An arginine on a loop, with a histidine nearby and a stretch of aromatic side chains beyond, marks this site on 1-acyl-sn-glycerol-3-phosphate acyltransferase from Chlamydiota. The structures and binding outcomes described here all come from computational prediction, and none has been measured.

Target sequence: MIKPNWASDHSLSFLYRMVIFFTWLFFKVLYRHKVYGLKHIYKGSAIIAANHSSFYDPPILAISWPEEVHFLARESLFKPALFGPFIRKLNSHPVQGDTSNIRAFKVIQELLASGKKVILFPEGTRAYEDRLGELKSGVAFLVLRSQTAVIPTYIHGTFSIWNRERKLPKLWGKTACIFGSPISYERFQGLDKKQAQKALTESLAESIQNLRTWYEGGAEGDPP

Starting minibinder, 63 residues: SPDEAMRAFRSAFGEARRRGSLRKATRILVQFMRYVFALLSGDADPEEALEIFLEQVRRIQRS

Folding the sequences together gives this model.
Amino acid sequence: MIKPNWASDHSLSFLYRMVIFFTWLFFKVLYRHKVYGLKHIYKGSAIIAANHSSFYDPPILAISWPEEVHFLARESLFKPALFGPFIRKLNSHPVQGDTSNIRAFKVIQELLASGKKVILFPEGTRAYEDRLGELKSGVAFLVLRSQTAVIPTYIHGTFSIWNRERKLPKLWGKTACIFGSPISYERFQGLDKKQAQKALTESLAESIQNLRTWYEGGAEGDPP
Amino acid sequence: SPDEAMRAFRSAFGEARRRGSLRKATRILVQFMRYVFALLSGDADPEEALEIFLEQVRRIQRS
């Protein structure tokens, strides 16, 4: 069994390590969770951009990336006296409104500038069908402006387990998280800003779809 | 509001635990996690998510 790096990272709070470990164990036991594309891991800032179809997608990303990751959440979640500090220790960061507004972008830029990995769902909502929806350009804007990269990520199996229309999760299933080759801002430096955003968004969408095809094709070798 | 959700969760979860109903307590916890994960991803209307949570807790308490 491959031990995740976050389990041995003593710079992380004890609470974070315990919550992630038991969440990891839960998904391993119930859903036989597998992670692919660990060769694409690198140090430094990046946006981890994944398809989004389930309530399980945030915790699956948190257990699948071997280092700490950071989330955004509505500021109101931080107001309860004990719950707010709890989720802040789990690397959730408050933003006013939804995660696509200007204030959220500022928080994300600060996290990226400090070398952090930030999880974003470029579809902007949980999908209604088990397929990739239209991507918004916010991730591309942030990658280009912060001079960083996006890691395309495909989450498999969570739609059937706990999609937006289900009240309770299924207690069985098979999940996977597949990390693809990073898309660096440098690939788009020859384009004007609008063209670069469009091209990066299209490349991200294509990469996520290619990861799905790779996984459904048998998951042989390394994901693209 | 999340304060209202937290108070409802604590009250319902505590009552289920005091009465020894593991099934009800687990279901209440799952509904609270659903509420939190909906707001964590940022795509849900907070008031709609709260209404769904509160309704599900009431259904669990009545069952």

The binder has three helices. The first meets target Pro80 and Phe83, the second lies against target Phe55 and Trp162, and the loop leading to the third reaches that arginine, Arg126. Each variant mutates the template, meaning the best binder so far, which stays in place until a variant improves on it.

## Variant 1

What follows from changing Arg27 to Ile, Ala38 to Trp and Asp43 to Asn?

The variant is predicted to bind more weakly. In the template, Arg27 grazes target Leu168, Ala38 rests on target Phe55, and Asp43 forms a salt bridge with target Arg126. Asparagine lacks the charge for that bridge, but no reliable pose emerges, and the three effects cannot be separated.

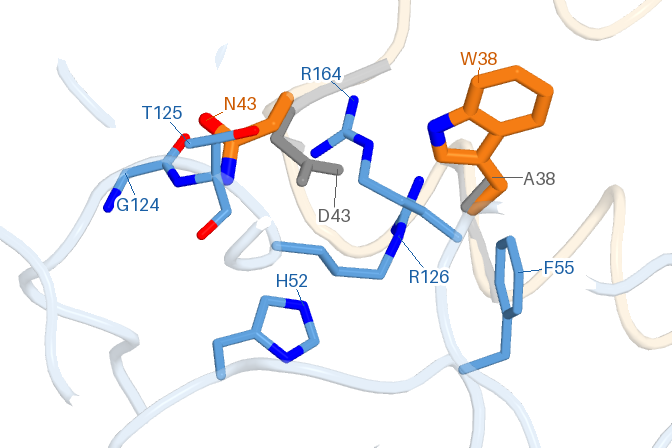
Asp43 to Asn and Ala38 to Trp are overlaid on the template pose near target Phe55 and Arg126, with old side chains gray, new ones orange and target residues blue. Dashes in these pictures mark polar contacts in a single prediction; only those that persist from model to model count as bonds in the text.

## Variant 2

How does the binder fare with Met6 to Gln, Arg27 to Phe and Arg34 to Pro?

It is predicted to bind far more weakly, and its placement is uncertain. The template's Met6 lies against target Pro80 and Phe83, while Arg34 meets target Phe55 and Trp162. Glutamine is less hydrophobic than methionine, and proline, lacking a backbone NH, may disrupt helix 2.

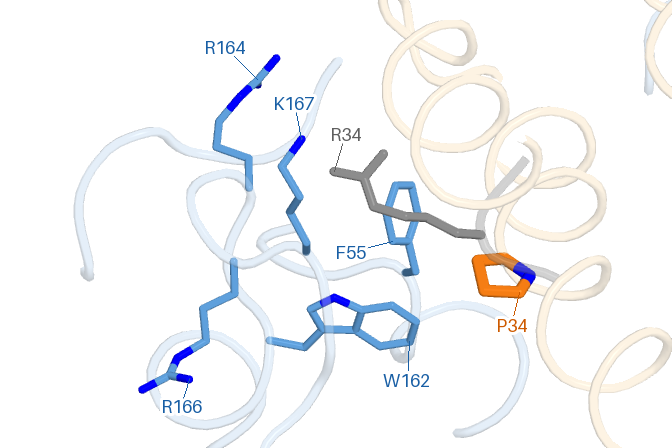
Arg34 to Pro is shown with target Phe55, Trp162, Arg164 and Arg166.

## Variant 3

What does Phe37 to Asn do on its own?

Predicted binding weakens. Phe37 extends from helix 2 onto target Phe55 and Pro59. The variant has no dependable pose, but a small polar amide is probably a poor substitute for a ring against these nonpolar partners.

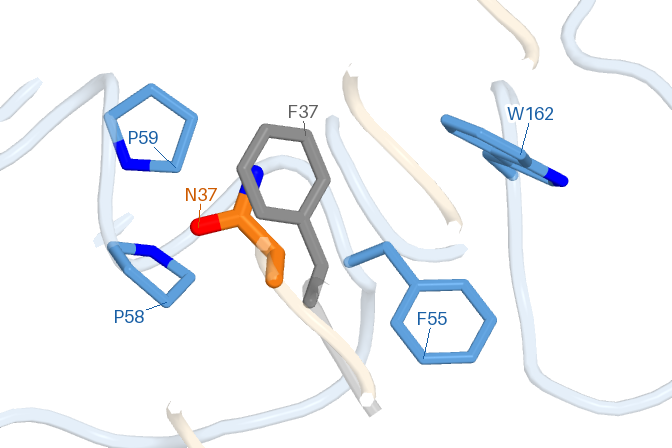
Phe37 to Asn appears beside target Phe55, Pro59 and Trp162.

## Variant 4

What happens when Ala38 to Ile accompanies Asp43 to Ala?

This pair is predicted to bind much more weakly. Alanine removes the carboxylate that engages target Thr125 and Arg126, while isoleucine adds a branched side chain beside target Phe55. Either could contribute, and there is no trustworthy pose to consult.

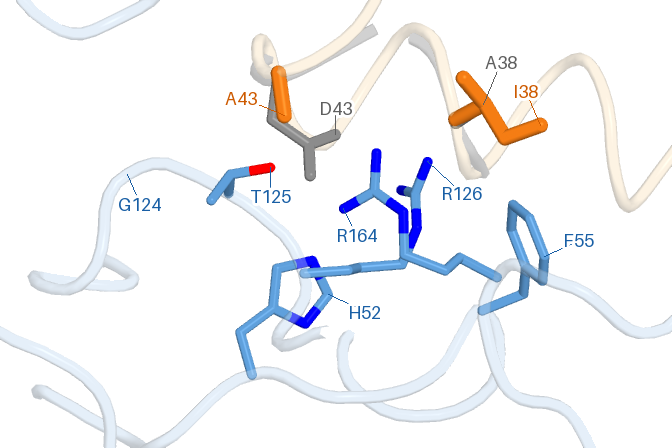
Asp43 to Ala and Ala38 to Ile are laid onto the template pose near target Phe55, Thr125 and Arg126.

## Variant 5

How does Asp43 to Gly alone compare with the template?

It is predicted to bind more weakly. The aspartate's hydrogen bonds and salt bridge disappear, and glycine only brushes target Phe55 and Arg126. The binder shifts, bringing its Asp3 to target Ala81 and taking its Val30 off target Trp162. This isolated mutation suggests that the acid helps anchor the loop.

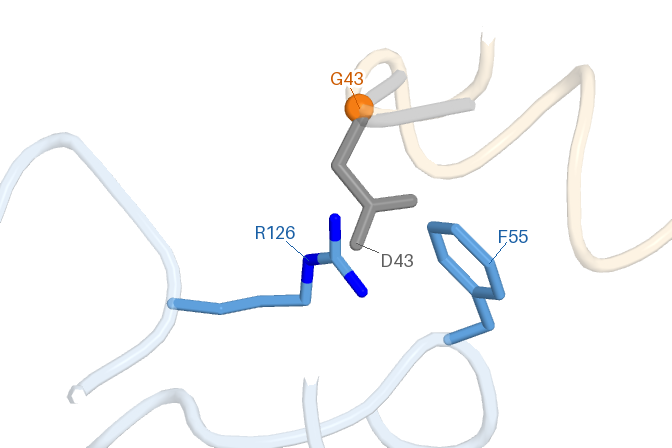
Asp43 to Gly is shown near target Phe55 and Arg126, with the old binder laid onto the new pose.

## Variant 6

What comes of Asp3 to Arg, Met6 to Arg and Ala44 to Thr?

Much weaker binding is predicted, with no settled pose. In the template, Asp3 skims target Lys79, Met6 covers target Pro80 and Phe83, and the Ala44 backbone hydrogen-bonds to target Arg74. New positive charges may be ill suited to a nonpolar patch bordered by lysine.

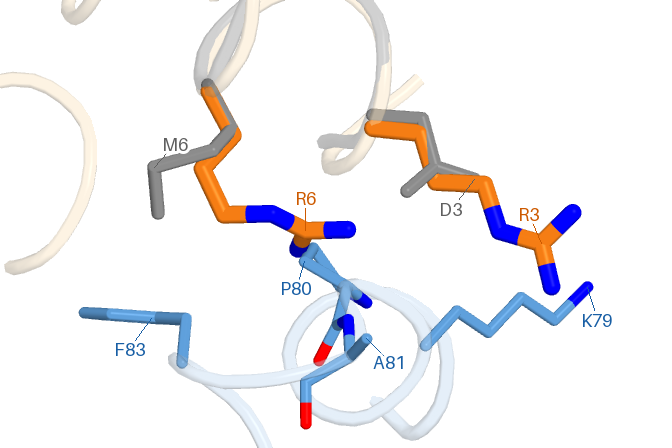
Met6 to Arg and Asp3 to Arg are overlaid on the template pose by target Lys79, Pro80 and Phe83.

## Variant 7

Which way do Val30 to Ile and Asp43 to Gln move the prediction?

The variant is expected to bind more weakly and cannot be placed reliably. Isoleucine enlarges a side chain that touches target Trp162 and Leu168. Glutamine can still hydrogen-bond but offers target Arg126 no negative charge, which may account for part of the loss.

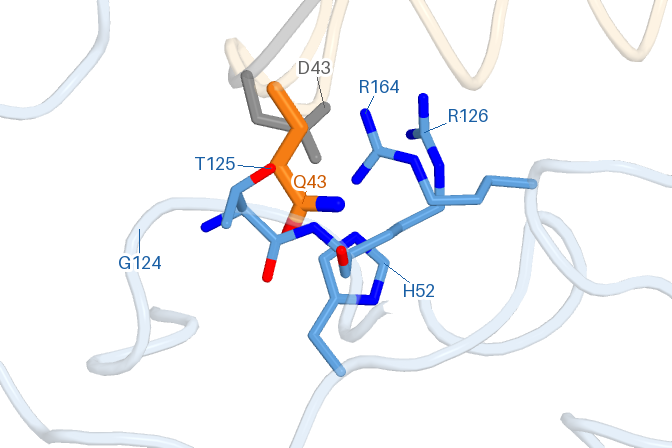
Asp43 to Gln is laid onto the template pose beside target His52, Thr125 and Arg126.

## Variant 8

What is the effect of Ala44 to Leu?

The mutant is predicted to bind more weakly. This loop residue bonds to target Arg74 through its backbone, as leucine could in principle also do. With no reliable pose, the contacts leave the loss unexplained.

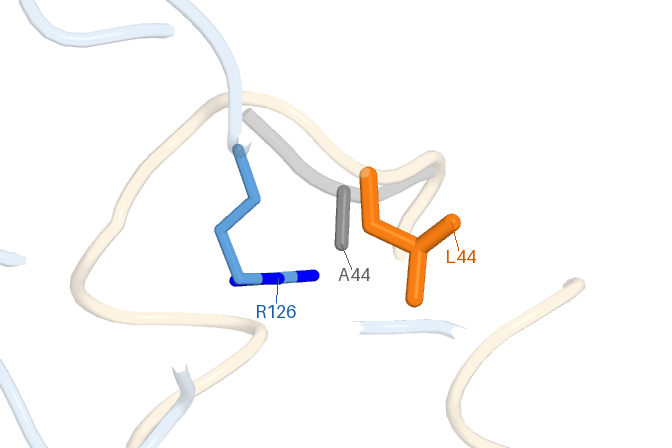
Ala44 to Leu is overlaid on the template pose near target Arg126.

## Variant 9

How do Ser41 to Phe and Pro46 to Tyr work out?

Modelled binding is far weaker, and the pose is unresolved. Ser41, ending helix 2, hydrogen-bonds to target His52 and Arg126, while Pro46 in helix 3 leans on target Arg74. Phenylalanine gives up the serine's hydroxyl and may be too bulky, though tyrosine could share the blame.

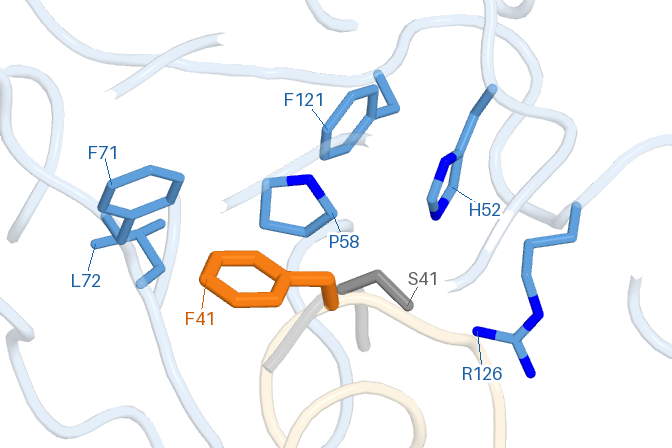
Ser41 to Phe is laid onto the template pose among target His52, Phe121 and Arg126.

## Variant 10

What about Ser41 to Arg with Ala44 to Trp?

The variant is predicted to bind far more weakly. Small residues beside target His52 and Arg74 become very large, and a positive charge is added near target Arg126. Crowding and repulsion are plausible, although no firm pose supports either.

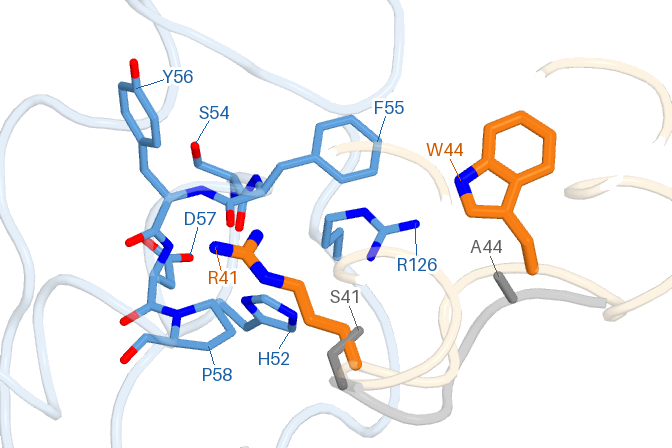
Ser41 to Arg and Ala44 to Trp are overlaid on the template pose near target His52, Phe55 and Arg126.

## Variant 11

What results from Ser41 to Ala with Asp43 to Glu?

The variant is predicted to bind more tightly, and both mutations enter the template. Ala41 loses the serine's hydrogen bonds but stays against target Phe121. Glu43 keeps the salt bridge to target Arg126 and takes over hydrogen bonding to target His52, while binder Leu39 gains a backbone hydrogen bond with target Arg74. Longer reach with the same charge may help, though neither mutation is tested alone.

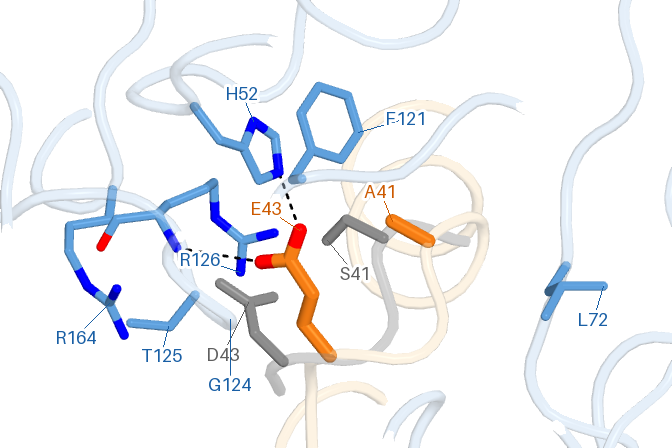
Asp43 to Glu and Ser41 to Ala appear with target His52, Phe121, Thr125 and Arg126.

## Variant 12

How does this template respond to Val30 to Leu and Gly42 to His?

With these mutations it is predicted to bind far more weakly. Leu30 keeps target Leu168 and Pro169 but loses Trp162. In the loop, His42 trades glycine's backbone bond to target Arg74 for packing and hydrogen bonds around target Val95, Gly97 and Thr99. Added contacts evidently need not help, perhaps because the loop depends on glycine's flexibility.

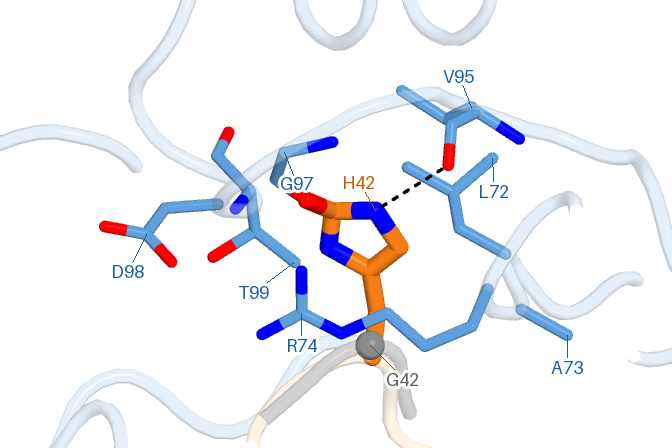
Gly42 to His is shown with target Arg74, Val95, Gly97 and Thr99.

## Variant 13

What do Arg10 to Leu and Ala38 to Gly bring?

Weaker binding is predicted. Binder position 10 has no lasting target contact either way. Gly38 loses most of alanine's contact with target Phe55, and binder Leu40 leaves target Pro58 and Phe71. Removing the methyl group may cost both packing and helix stability.

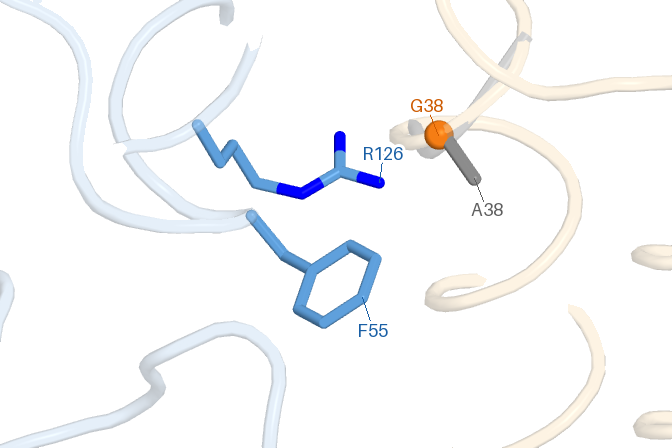
Ala38 to Gly appears near target Phe55 and Arg126.

## Variant 14

Where does Arg34 to Leu lead?

The variant is predicted to bind more tightly and becomes the template. Arg34 hydrogen-bonds to the backbone of target Arg164 and Arg166 but sits near the like charge of target Lys167. Leucine instead nestles against target Tyr56, Trp162 and Pro169. The pose shifts, so binder Asp3 bonds to the backbone of target Ala81 and binder Val30 leaves target Trp162 and Leu168. Relief of charge repulsion may contribute to the gain.

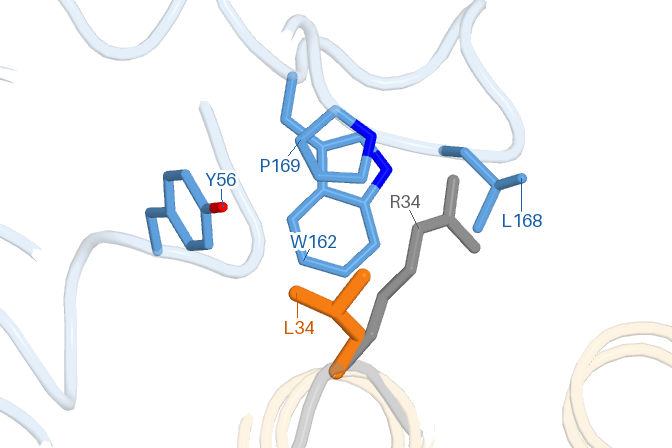
Arg34 to Leu is shown by target Tyr56, Trp162 and Pro169, with the old binder laid onto the new pose.

## Variant 15

What happens with Phe37 to His and Glu48 to Gln?

Predicted binding falls sharply. His37 keeps target Pro59 but loses Tyr56, whereas binder position 48 only grazes target Lys167 before and after. The smaller, more polar ring is the likelier cause, in keeping with the earlier asparagine at 37.

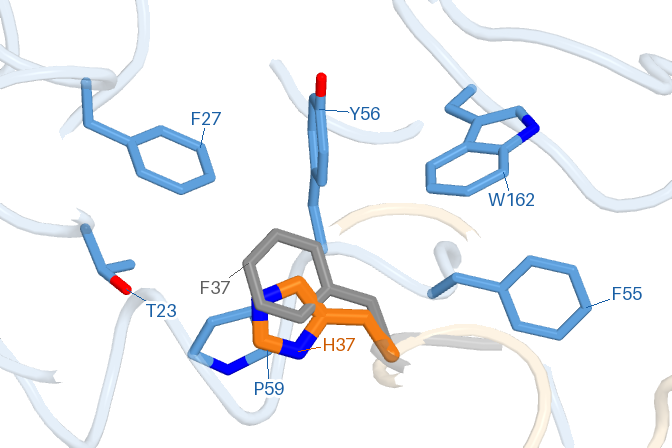
Phe37 to His appears among target Phe55, Tyr56, Pro59 and Trp162.

## Variant 16

How do Met6 to Ile, Ala38 to Arg and Leu50 to Glu fare together?

This variant is predicted to bind more tightly, so all three are carried forward. Ile6 retains target Leu82 and Phe83 but loses Phe86. Arg38 keeps target Phe55, adds Trp162 and hydrogen-bonds to the backbone of Lys167. Binder Phe37 also gains target Trp162, while position 50 has no stable contact before or after. Arginine's long stem and polar tip may suit these partners, but its share is not isolated.

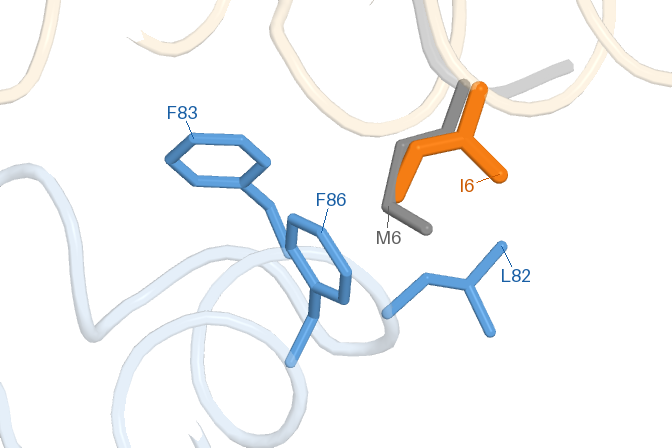
Met6 to Ile is shown beside target Leu82, Phe83 and Phe86.

## Variant 17

What follows from Pro2 to Ile, Met33 to Phe and Leu40 to Lys?

The binder is predicted to bind much more weakly. Ile2 keeps proline's partners, but neighbouring Asp3 loses its bonds to the backbone of target Ala81 and Leu82. Phe33 gives up methionine's contact with target Phe26. Lys40 leaves target Ile87 for Phe71 and a hydrogen bond to Ser92, which may not repay placing a charge in nonpolar surroundings.

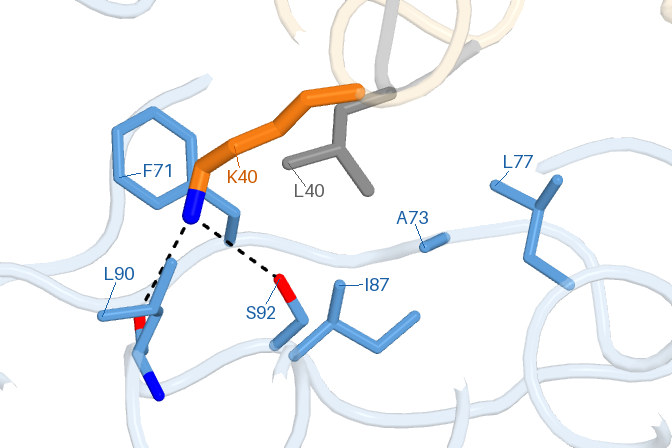
Leu40 to Lys appears among target Phe71, Ile87 and Ser92.

## Variant 18

What does Leu34 to Asn do?

Predicted binding is essentially unchanged, and the template keeps leucine. Asn34 stays against target Tyr56 and Trp162, exchanging contact with Pro169 for a hydrogen bond to Tyr56, while binder Phe37 loses target Trp162. Position 34 therefore seems not to require a hydrophobic side chain.

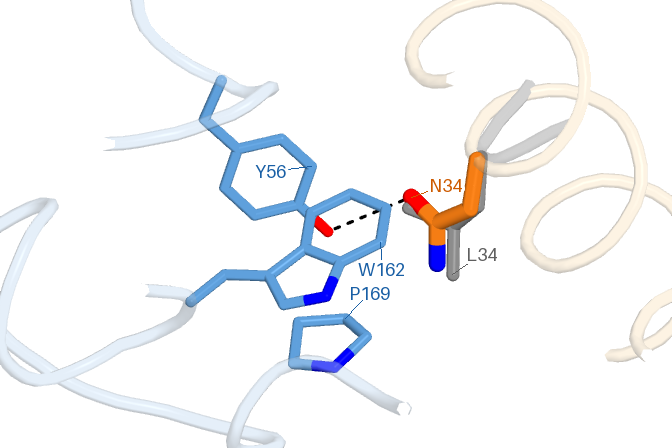
Leu34 to Asn is shown with target Tyr56, Trp162 and Pro169.

## What the target favors

Variant 16 is the best design overall, with a confidently modelled interface, and is predicted to bind far more tightly than the start. It carries Met6 to Ile, Arg34 to Leu, Ala38 to Arg, Ser41 to Ala, Asp43 to Glu and Leu50 to Glu.

Final sequence: SPDEAIRAFRSAFGEARRRGSLRKATRILVQFMLYVFRLLAGEADPEEAEEIFLEQVRRIQRS

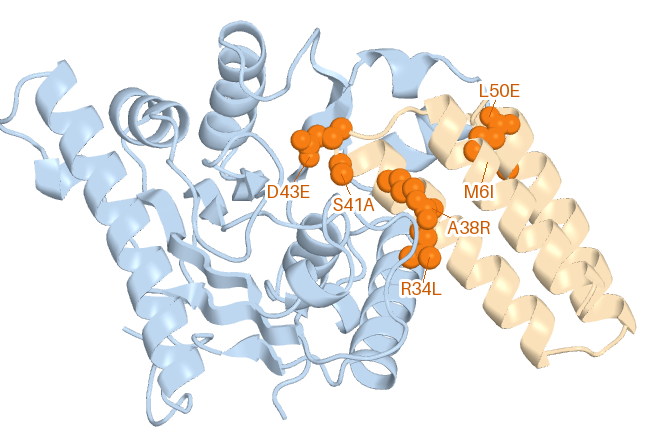
The final complex shows the target in pale blue and the binder in pale orange, with side chains that differ from the start as orange spheres.

The predictions favor a largely nonpolar face on helix 2, with phenylalanine at 37 against target Tyr56, Pro59 and Trp162. Beside it, they favor a medium-sized, uncharged residue at 34, either leucine or asparagine. In the loop they favor an acid at 43 facing target Arg126, since every variant lacking one is predicted to bind more weakly.

Evidence from combined mutations is less certain, but points to hydrophobic residues at binder positions 6 and 40, facing target Phe83 and Ile87 respectively, and to arginine at 38 across target Phe55 and Trp162. Small residues appear to suit binder positions 41, 42 and 44. The predictions argue against bulk at those positions, proline at 34, polar replacements at 37, and positive charge at 6 or 40.